A nanobody against a Bradyrhizobium iron-molybdenum cofactor biosynthesis domain protein

The surface covered by this nanobody comprised a short helix, the strand beside it and their adjoining loops, on a dinitrogenase iron-molybdenum cofactor biosynthesis domain-containing protein from Bradyrhizobium. All structures and effects on binding described here were computed, not measured.

Target sequence: MKIDSTTFGTITIDGKTYEHDVVVRLSGEIVKRKKKLSKKLHGTSHVLSEDEARFLFERGCDQVVIGSGQMGNVHLSPEAEAYFERKGCEVLLKPTPEAIQMFNRSRARRIGLFHVTC

Starting nanobody: QVQLQESGGGLVQAGDSLRLSCAASGRISSILEMGWFRQAPGKEREFVAGIGWAGGRTHYADFVKGRFTISRDNVKNTVYLQMNSLKPEDTAVYYCAARVILSRNFDASRFDYWGQGTQVTVSS

Folding the sequences together gives this model.
Amino acid sequence: MKIDSTTFGTITIDGKTYEHDVVVRLSGEIVKRKKKLSKKLHGTSHVLSEDEARFLFERGCDQVVIGSGQMGNVHLSPEAEAYFERKGCEVLLKPTPEAIQMFNRSRARRIGLFHVTC
Amino acid sequence: QVQLQESGGGLVQAGDSLRLSCAASGRISSILEMGWFRQAPGKEREFVAGIGWAGGRTHYADFVKGRFTISRDNVKNTVYLQMNSLKPEDTAVYYCAARVILSRNFDASRFDYWGQGTQVTVSS
């Protein structure tokens, strides 16, 4: 599977364009980001909550690649940072245009979270 | 890229304290972790302490636990190493380092950006 491109508000994966934030599962399945898990705890989807980190994590994950938006606005809460540490999962976080390149190049068992709406 | 500037080194007596600072500038939005390494003459660079950029995790080498504390000022993009109860064995050049990953592996090869170093000398 390949992440083809991103624009403000969109991401194209295997030729299909999504107009919302997405999660790429270990299986390659594309699902919608559950922004409410972060908004509920932190008042914004720009601070990734522990609950959202739990939603992202899958058993057997070596890496989580996070696209932080075109402007790089998404970052980890301290609790999400600690969660990924406890799971032994490496985190890579970059503005979304760079993050899709890292995701495509990685050979690790990885999950992707791609913020595209700002 | 990322530039790191250490300050706060110097000559002190055994038992004294020092606080090292490391200011990060440049394209810092990608930094996920910062840390301190040290290198004594004739020795390899060794990990001292690390802090996740969000502040949710810290790690310390066994030899410094209880004496050193790493902390971060989000507003100033600065990481501090408070070094208490200094010993002559702590004499080294201390390097600030940063990386674009969050990982349990603290080998020096896993860090992407390095400061120039600041000398800490502890006399007996």
């Amino acid at each position: 599977m390949k992440i083809d491109s991103t624009t403000f508000g969109t991401i194209t994966i295997d030729g299909k364009t999504y107009e919302h934030d997405v999660v790429v599962r270990l299986s390659g399945e594309i699902v919608k980001r559950k922004k409410k898990l972060s908004k509920k705890l932190h008042g914004t989807s720009h601070v990734l909550s522990e609950d959202e980190a739990r939603f992202l994590f899958e058993r057997g994950c070596d890496q989580v690649v996070i696209g932080s938006g075109q402007m790089g606005n998404v970052h980890l809460s301290p609790e999400a940072e600690a969660y990924f540490e406890r799971k032994g999962c490496e985190v890579l976080l970059k503005p979304t245009p760079e993050a899709i390149q890292m995701f495509n190049r990685s050979r690790a068992r990885r999950i992707g979270l791609f913020h595209v709406t700002c | 890229q990322v530039q790191l500037q250490e300050s706060g080194g110097g000559l002190v007596q055994a038992g004294d304290s020092l606080r090292l600072s490391c200011a990060a500038s440049g394209r810092i939005s990608s930094i996920l972790e910062m840390g301190w390494f040290r290198q004594a003459p004739g020795k390899e660079r060794e990990f001292v302490a690390g802090i996740g950029w969000a502040g949710g995790r810290t790690h310390y080498a066994d030899f410094v636990k209880g004496r050193f504390t790493i902390s971060r000022d989000n507003v100033k993009n600065t990481v501090y190493l408070q070094m208490n109860s200094l010993k002559p064995e702590d004499t080294a050049v201390y390097y600030c380092a940063a990386r674009v990953i969050l990982s349990r592996n603290f080998d020096a090869s896993r860090f992407d950006y390095w400061g120039q170093g600041t000398q800490v000398t502890v006399s007996s």

Numbering runs sequentially along each chain, without an antibody scheme. Initially, the binder's CDR2 lay against target helix residues E81 and E85, while CDR3 followed the target strand from E90 to K94.

The first mutant was A54->N + R57->Y, in CDR2. A54 had rested on target L76 and E81, and R57 had formed a salt bridge with E85. The pair improved predicted affinity and became the baseline. N54 hydrogen-bonded to E81 and the L76 backbone, while Y57 lay across both glutamates. Either the new bonds or the ring's broader packing may have outweighed the lost bridge.

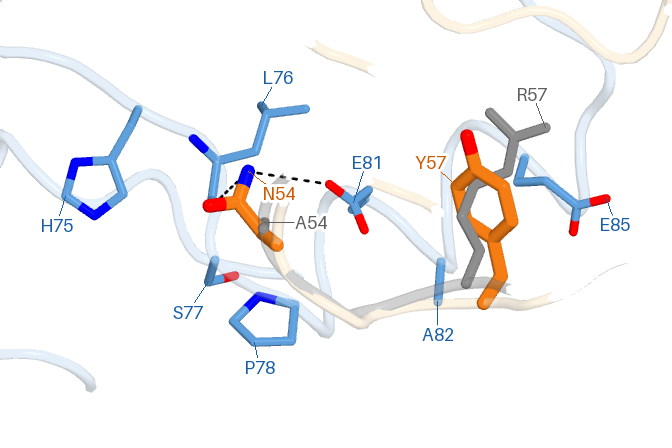
A54->N + R57->Y, with old side chains gray, new ones orange, and target residues, including L76, E81 and E85, blue. The close-ups each come from a single predicted structure, whose polar contacts are dashed; the text follows the consensus of the predictions, so the two can differ.

V100->D + R110->T changed a CDR3 valine touching target K94 and an arginine paired with target E90. According to the prediction, the binder held about as well as the baseline, which stayed. D100 bridged to K94, while T110 made no lasting contact, so one salt bridge perhaps paid for another.

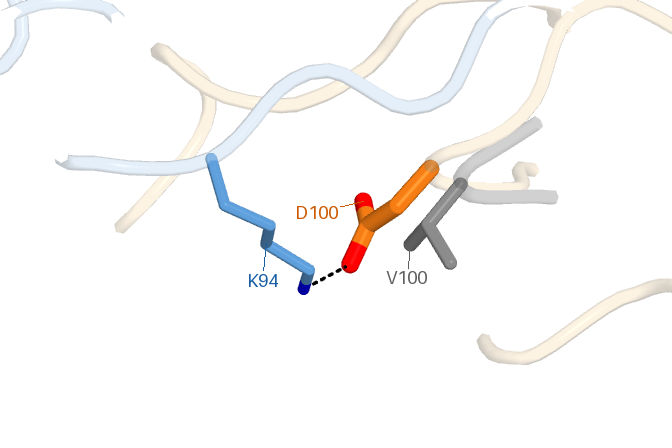
V100->D beside target K94.

In G52->R + N54->A, the glycine had only grazed target E81, and the asparagine had bonded to L76 and E81. Modelled binding worsened sharply. R52 reached target E85 with a salt bridge, but N54's side-chain bonds were gone, and binder G56 and Y57 lost contacts with E81. The bulky arginine may have displaced its own loop.

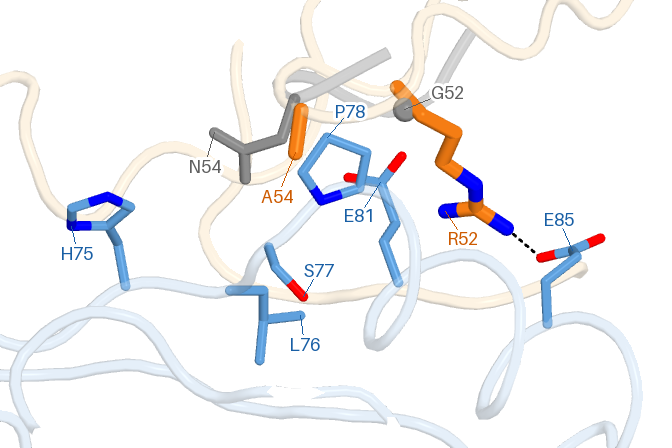
G52->R + N54->A near target L76, P78, E81 and E85.

N54->A + V100->N removed the same asparagine from target L76 and E81, along with the valine against K94. Predicted affinity rose, making this the baseline. A54 settled against target P78 and E81, while N100 hydrogen-bonded to K94 and, backbone to backbone, to L93. Better pairing with the strand plausibly helped, and alanine's presence here made R52 the likelier cause of the previous loss.

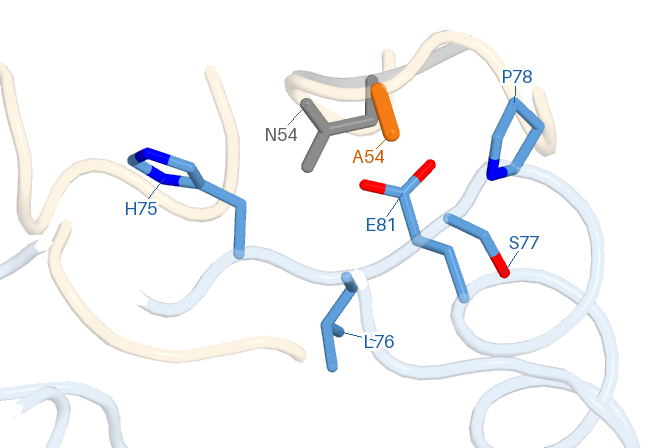
N54->A near target L76, P78 and E81.

Next came W53->R + L102->F. The W53 backbone had bonded to target E81, and L102 had nestled among E81, E85 and V91. By the model's reckoning, this was a far weaker binder than the baseline. Both positions kept their backbone bonds and F102 met target F84, but binder N100 lost its bond to K94. The ring may have fitted poorly between helix and strand, or the tryptophan may have supported CDR2.

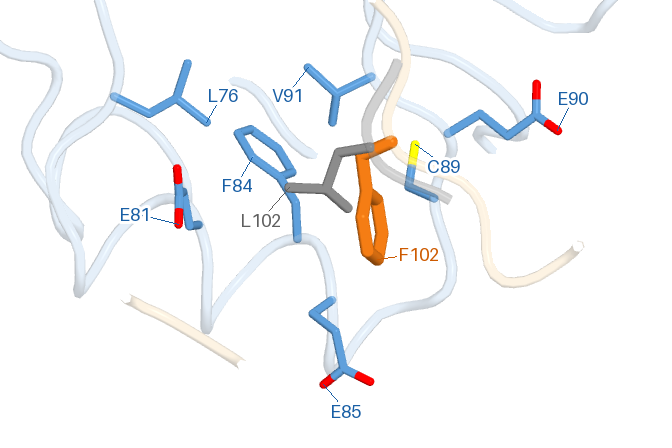
L102->F among target E81, F84, E85 and V91.

I101->L altered a CDR3 residue that only brushed target V91. This lone replacement improved computed affinity and joined the baseline. L101 packed against target E90, suggesting that moving the side-chain branch away from the backbone gave a better fit along the strand.

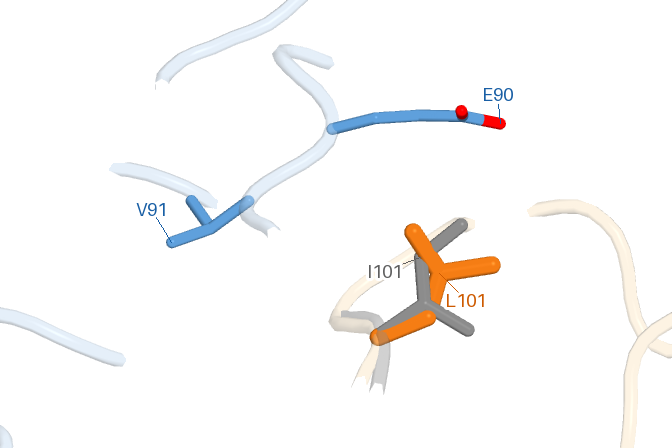
I101->L beside target E90 and V91.

S30->N + G52->T enlarged two marginal residues, S30 of CDR1 near target S68 and L93 through P95, and G52 near E81. The predicted hold was essentially unchanged, so the baseline stood. N30 bonded to target S68 and the G72 and V74 backbones, and T52 to E81. Contacts lost by binder L32, W53 and A54 may have cancelled those gains.

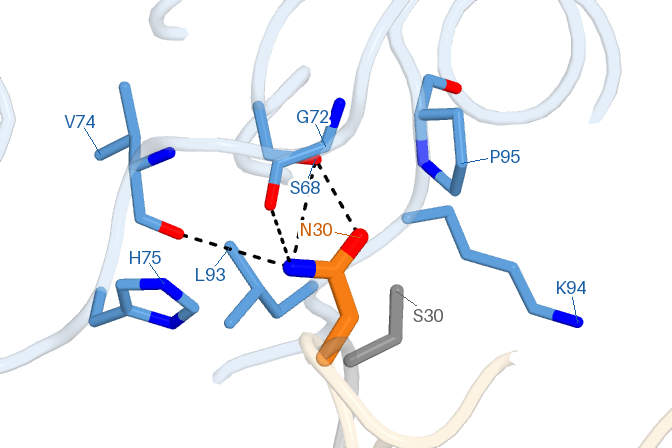
S30->N near target S68, G72, V74 and L93.

In L32->W + N100->M, the CDR1 leucine had covered target L76 and V91 through L93, and the asparagine had bonded to L93 and K94. Expected binding fell steeply. W32 touched target H75 and L93, bonding to the latter's backbone but leaving the other hydrophobic residues. M100 still touched K94 but made neither hydrogen bond. Either change could have loosened the grip on the strand.

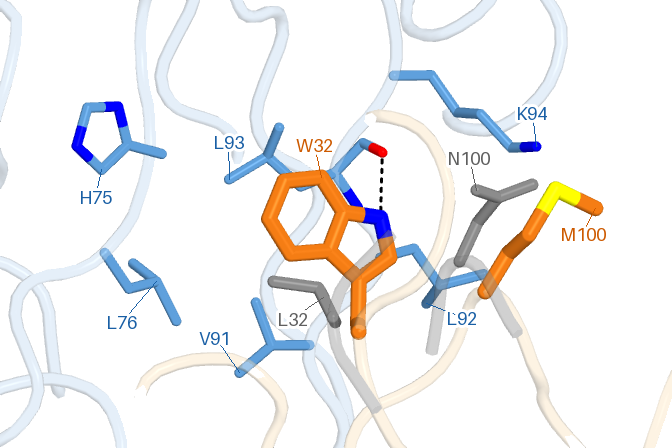
L32->W + N100->M against target H75, L76 and V91 through K94.

S30->N + N100->S replaced the serine skimming target S68 and the asparagine holding L93 and K94. The computed decline from the baseline was large. The binder could not be placed reliably, so there were no trustworthy contacts to explain it.

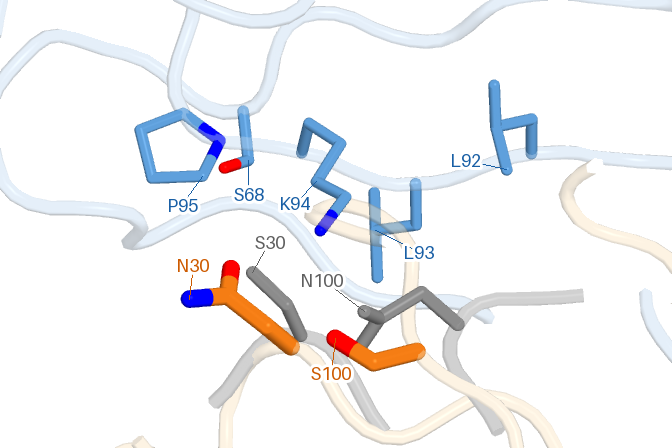
S30->N + N100->S laid onto the earlier design's pose, near target S68, L93 and K94.

L32->P + G56->R changed the leucine on the target's hydrophobic patch and a glycine whose backbone bonded to target E81. The model judged this a much weaker binder. P32 retained only target L93, and although R56 reached P78, the backbones at binder positions 55 and 56 let go of E81. Proline probably covered too little, and the CDR2 turn may have needed glycine's flexibility.

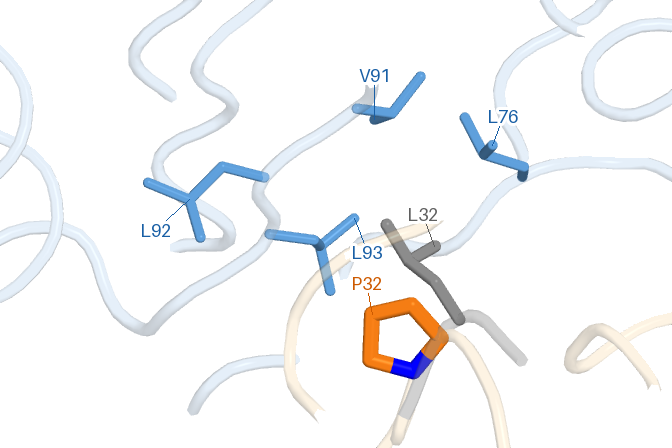
L32->P beside target L76, V91, L92 and L93.

G52->T + N100->Q enlarged the glycine next to target E81 and lengthened the amide residue bonded to L93 and K94. This greatly weakened predicted affinity. Q100 kept the same kinds of contact and T52 bonded to E81, while binder W53 and G56 lost their backbone bonds to it. Since T52 had been tolerated alongside N30, the contacts did not fully explain so large a drop.

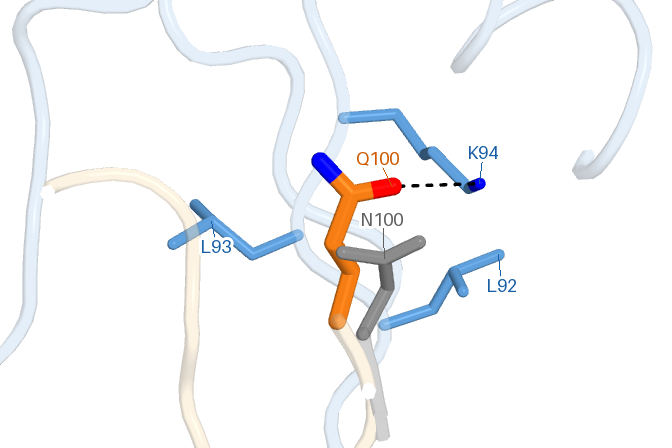
N100->Q beside target L92, L93 and K94.

S30->N + N100->V combined a change at the light contact near target S68 with a return to valine where asparagine held L93 and K94. According to the prediction, the binder held less well. N30 remained peripheral, and V100 only skimmed the strand, consistent with N100's hydrogen bonds having been useful.

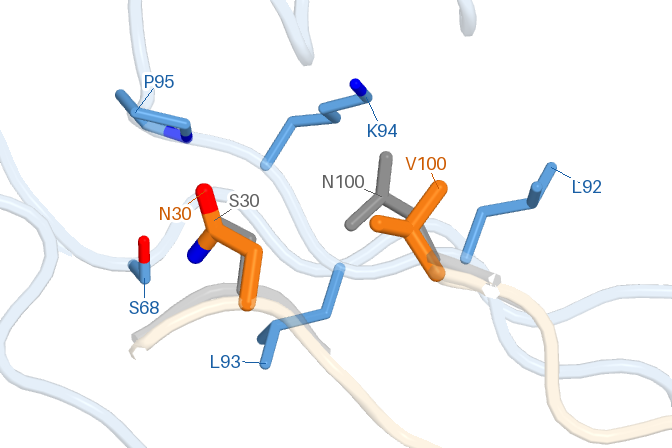
S30->N + N100->V near target S68 and L92 through P95.

Y57->R + N100->E put charges in place of the ring on target E81 and E85 and the amide at K94. Modelled binding stayed about level, and the baseline was kept. R57 bridged to E85, and E100 bridged to K94 while preserving the backbone bond to L93. However, binder E33 came close to the like-charged E85 and G56 released E81, possibly offsetting the bridges.

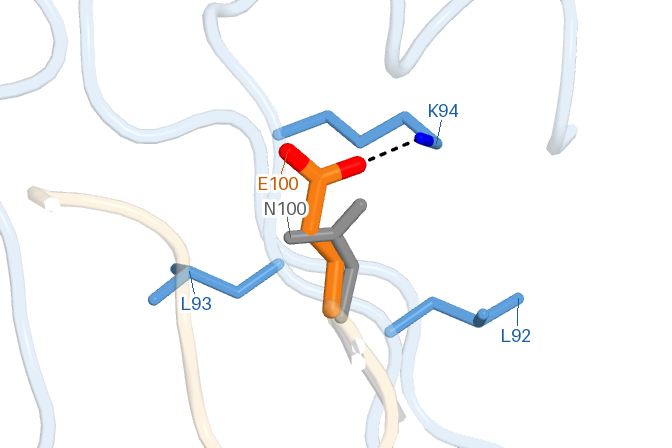
N100->E beside target L92, L93 and K94.

In S30->D + R110->H, the serine had sat loosely near target S68 and L93 through P95, and the arginine had paired with E90. Predicted affinity declined. D30 hardly engaged the target, H110 had no stable partner, and binder N100 lost its bond to K94. The missing salt bridge may have contributed, although its loss had been tolerated alongside D100.

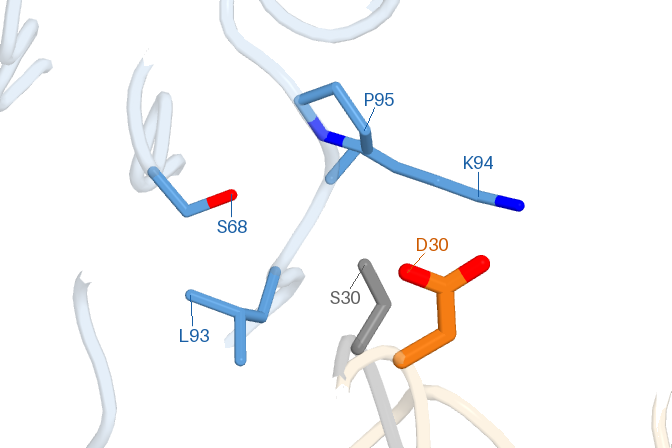
S30->D near target S68, L93, K94 and P95.

S103->R replaced a CDR3 serine that touched and hydrogen-bonded to target E90. By the model's reckoning, the mutant bound far more weakly. R103 formed a salt bridge with E90, but binder R110 lost its own, and N100 lost its bond to K94. The long side chain apparently competed for an occupied partner and disturbed the loop.

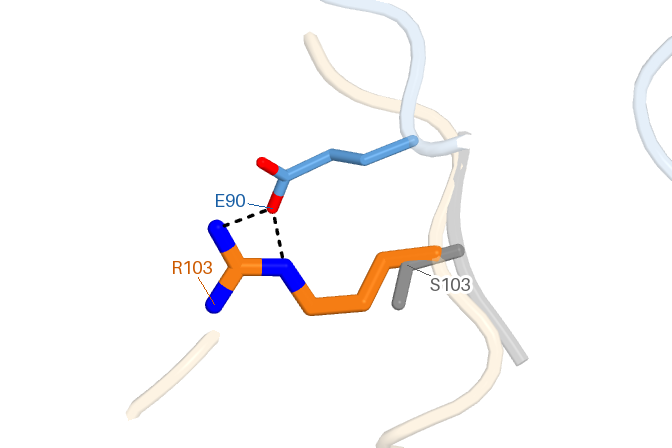
S103->R beside target E90.

The best design carried R57->Y + V100->N + I101->L, with position 54 back at alanine, and was predicted to bind far better than the start, through a confidently modelled interface.

Final nanobody: QVQLQESGGGLVQAGDSLRLSCAASGRISSILEMGWFRQAPGKEREFVAGIGWAGGYTHYADFVKGRFTISRDNVKNTVYLQMNSLKPEDTAVYYCAARNLLSRNFDASRFDYWGQGTQVTVSS

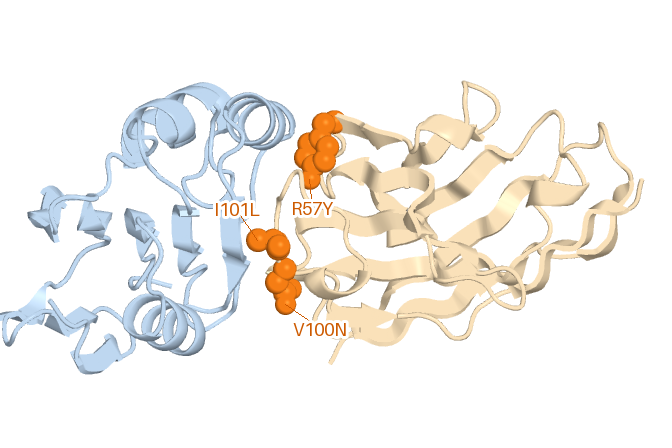
The final complex, with the target pale blue, the binder pale orange, and side chains differing from the start as orange spheres.

The predictions favored a binder that held both helix and strand. On the helix, that meant a CDR2 turn offering the backbone of residues 53 to 56 to target E81, with small residues at 52 and 54, glycines at 55 and 56, and tyrosine at 57 across E81 and E85. On the strand, it meant leucines at binder positions 32, 101 and 102, with L101 the only gain tested alone, and asparagine at 100 bonding to target L93 and K94. Glutamate at 100 with arginine at 57 did about as well. Target E90 suited a small hydrogen-bonding serine at 103 with R110 as its charged partner.

The predictions argued against arginine at 103 and, less certainly because the replacements came in pairs, against arginine at 52, 53 or 56, tryptophan or proline at 32, phenylalanine at 102, and methionine, serine, glutamine or valine at 100. New salt bridges brought no predicted gain when they came at the expense of existing contacts.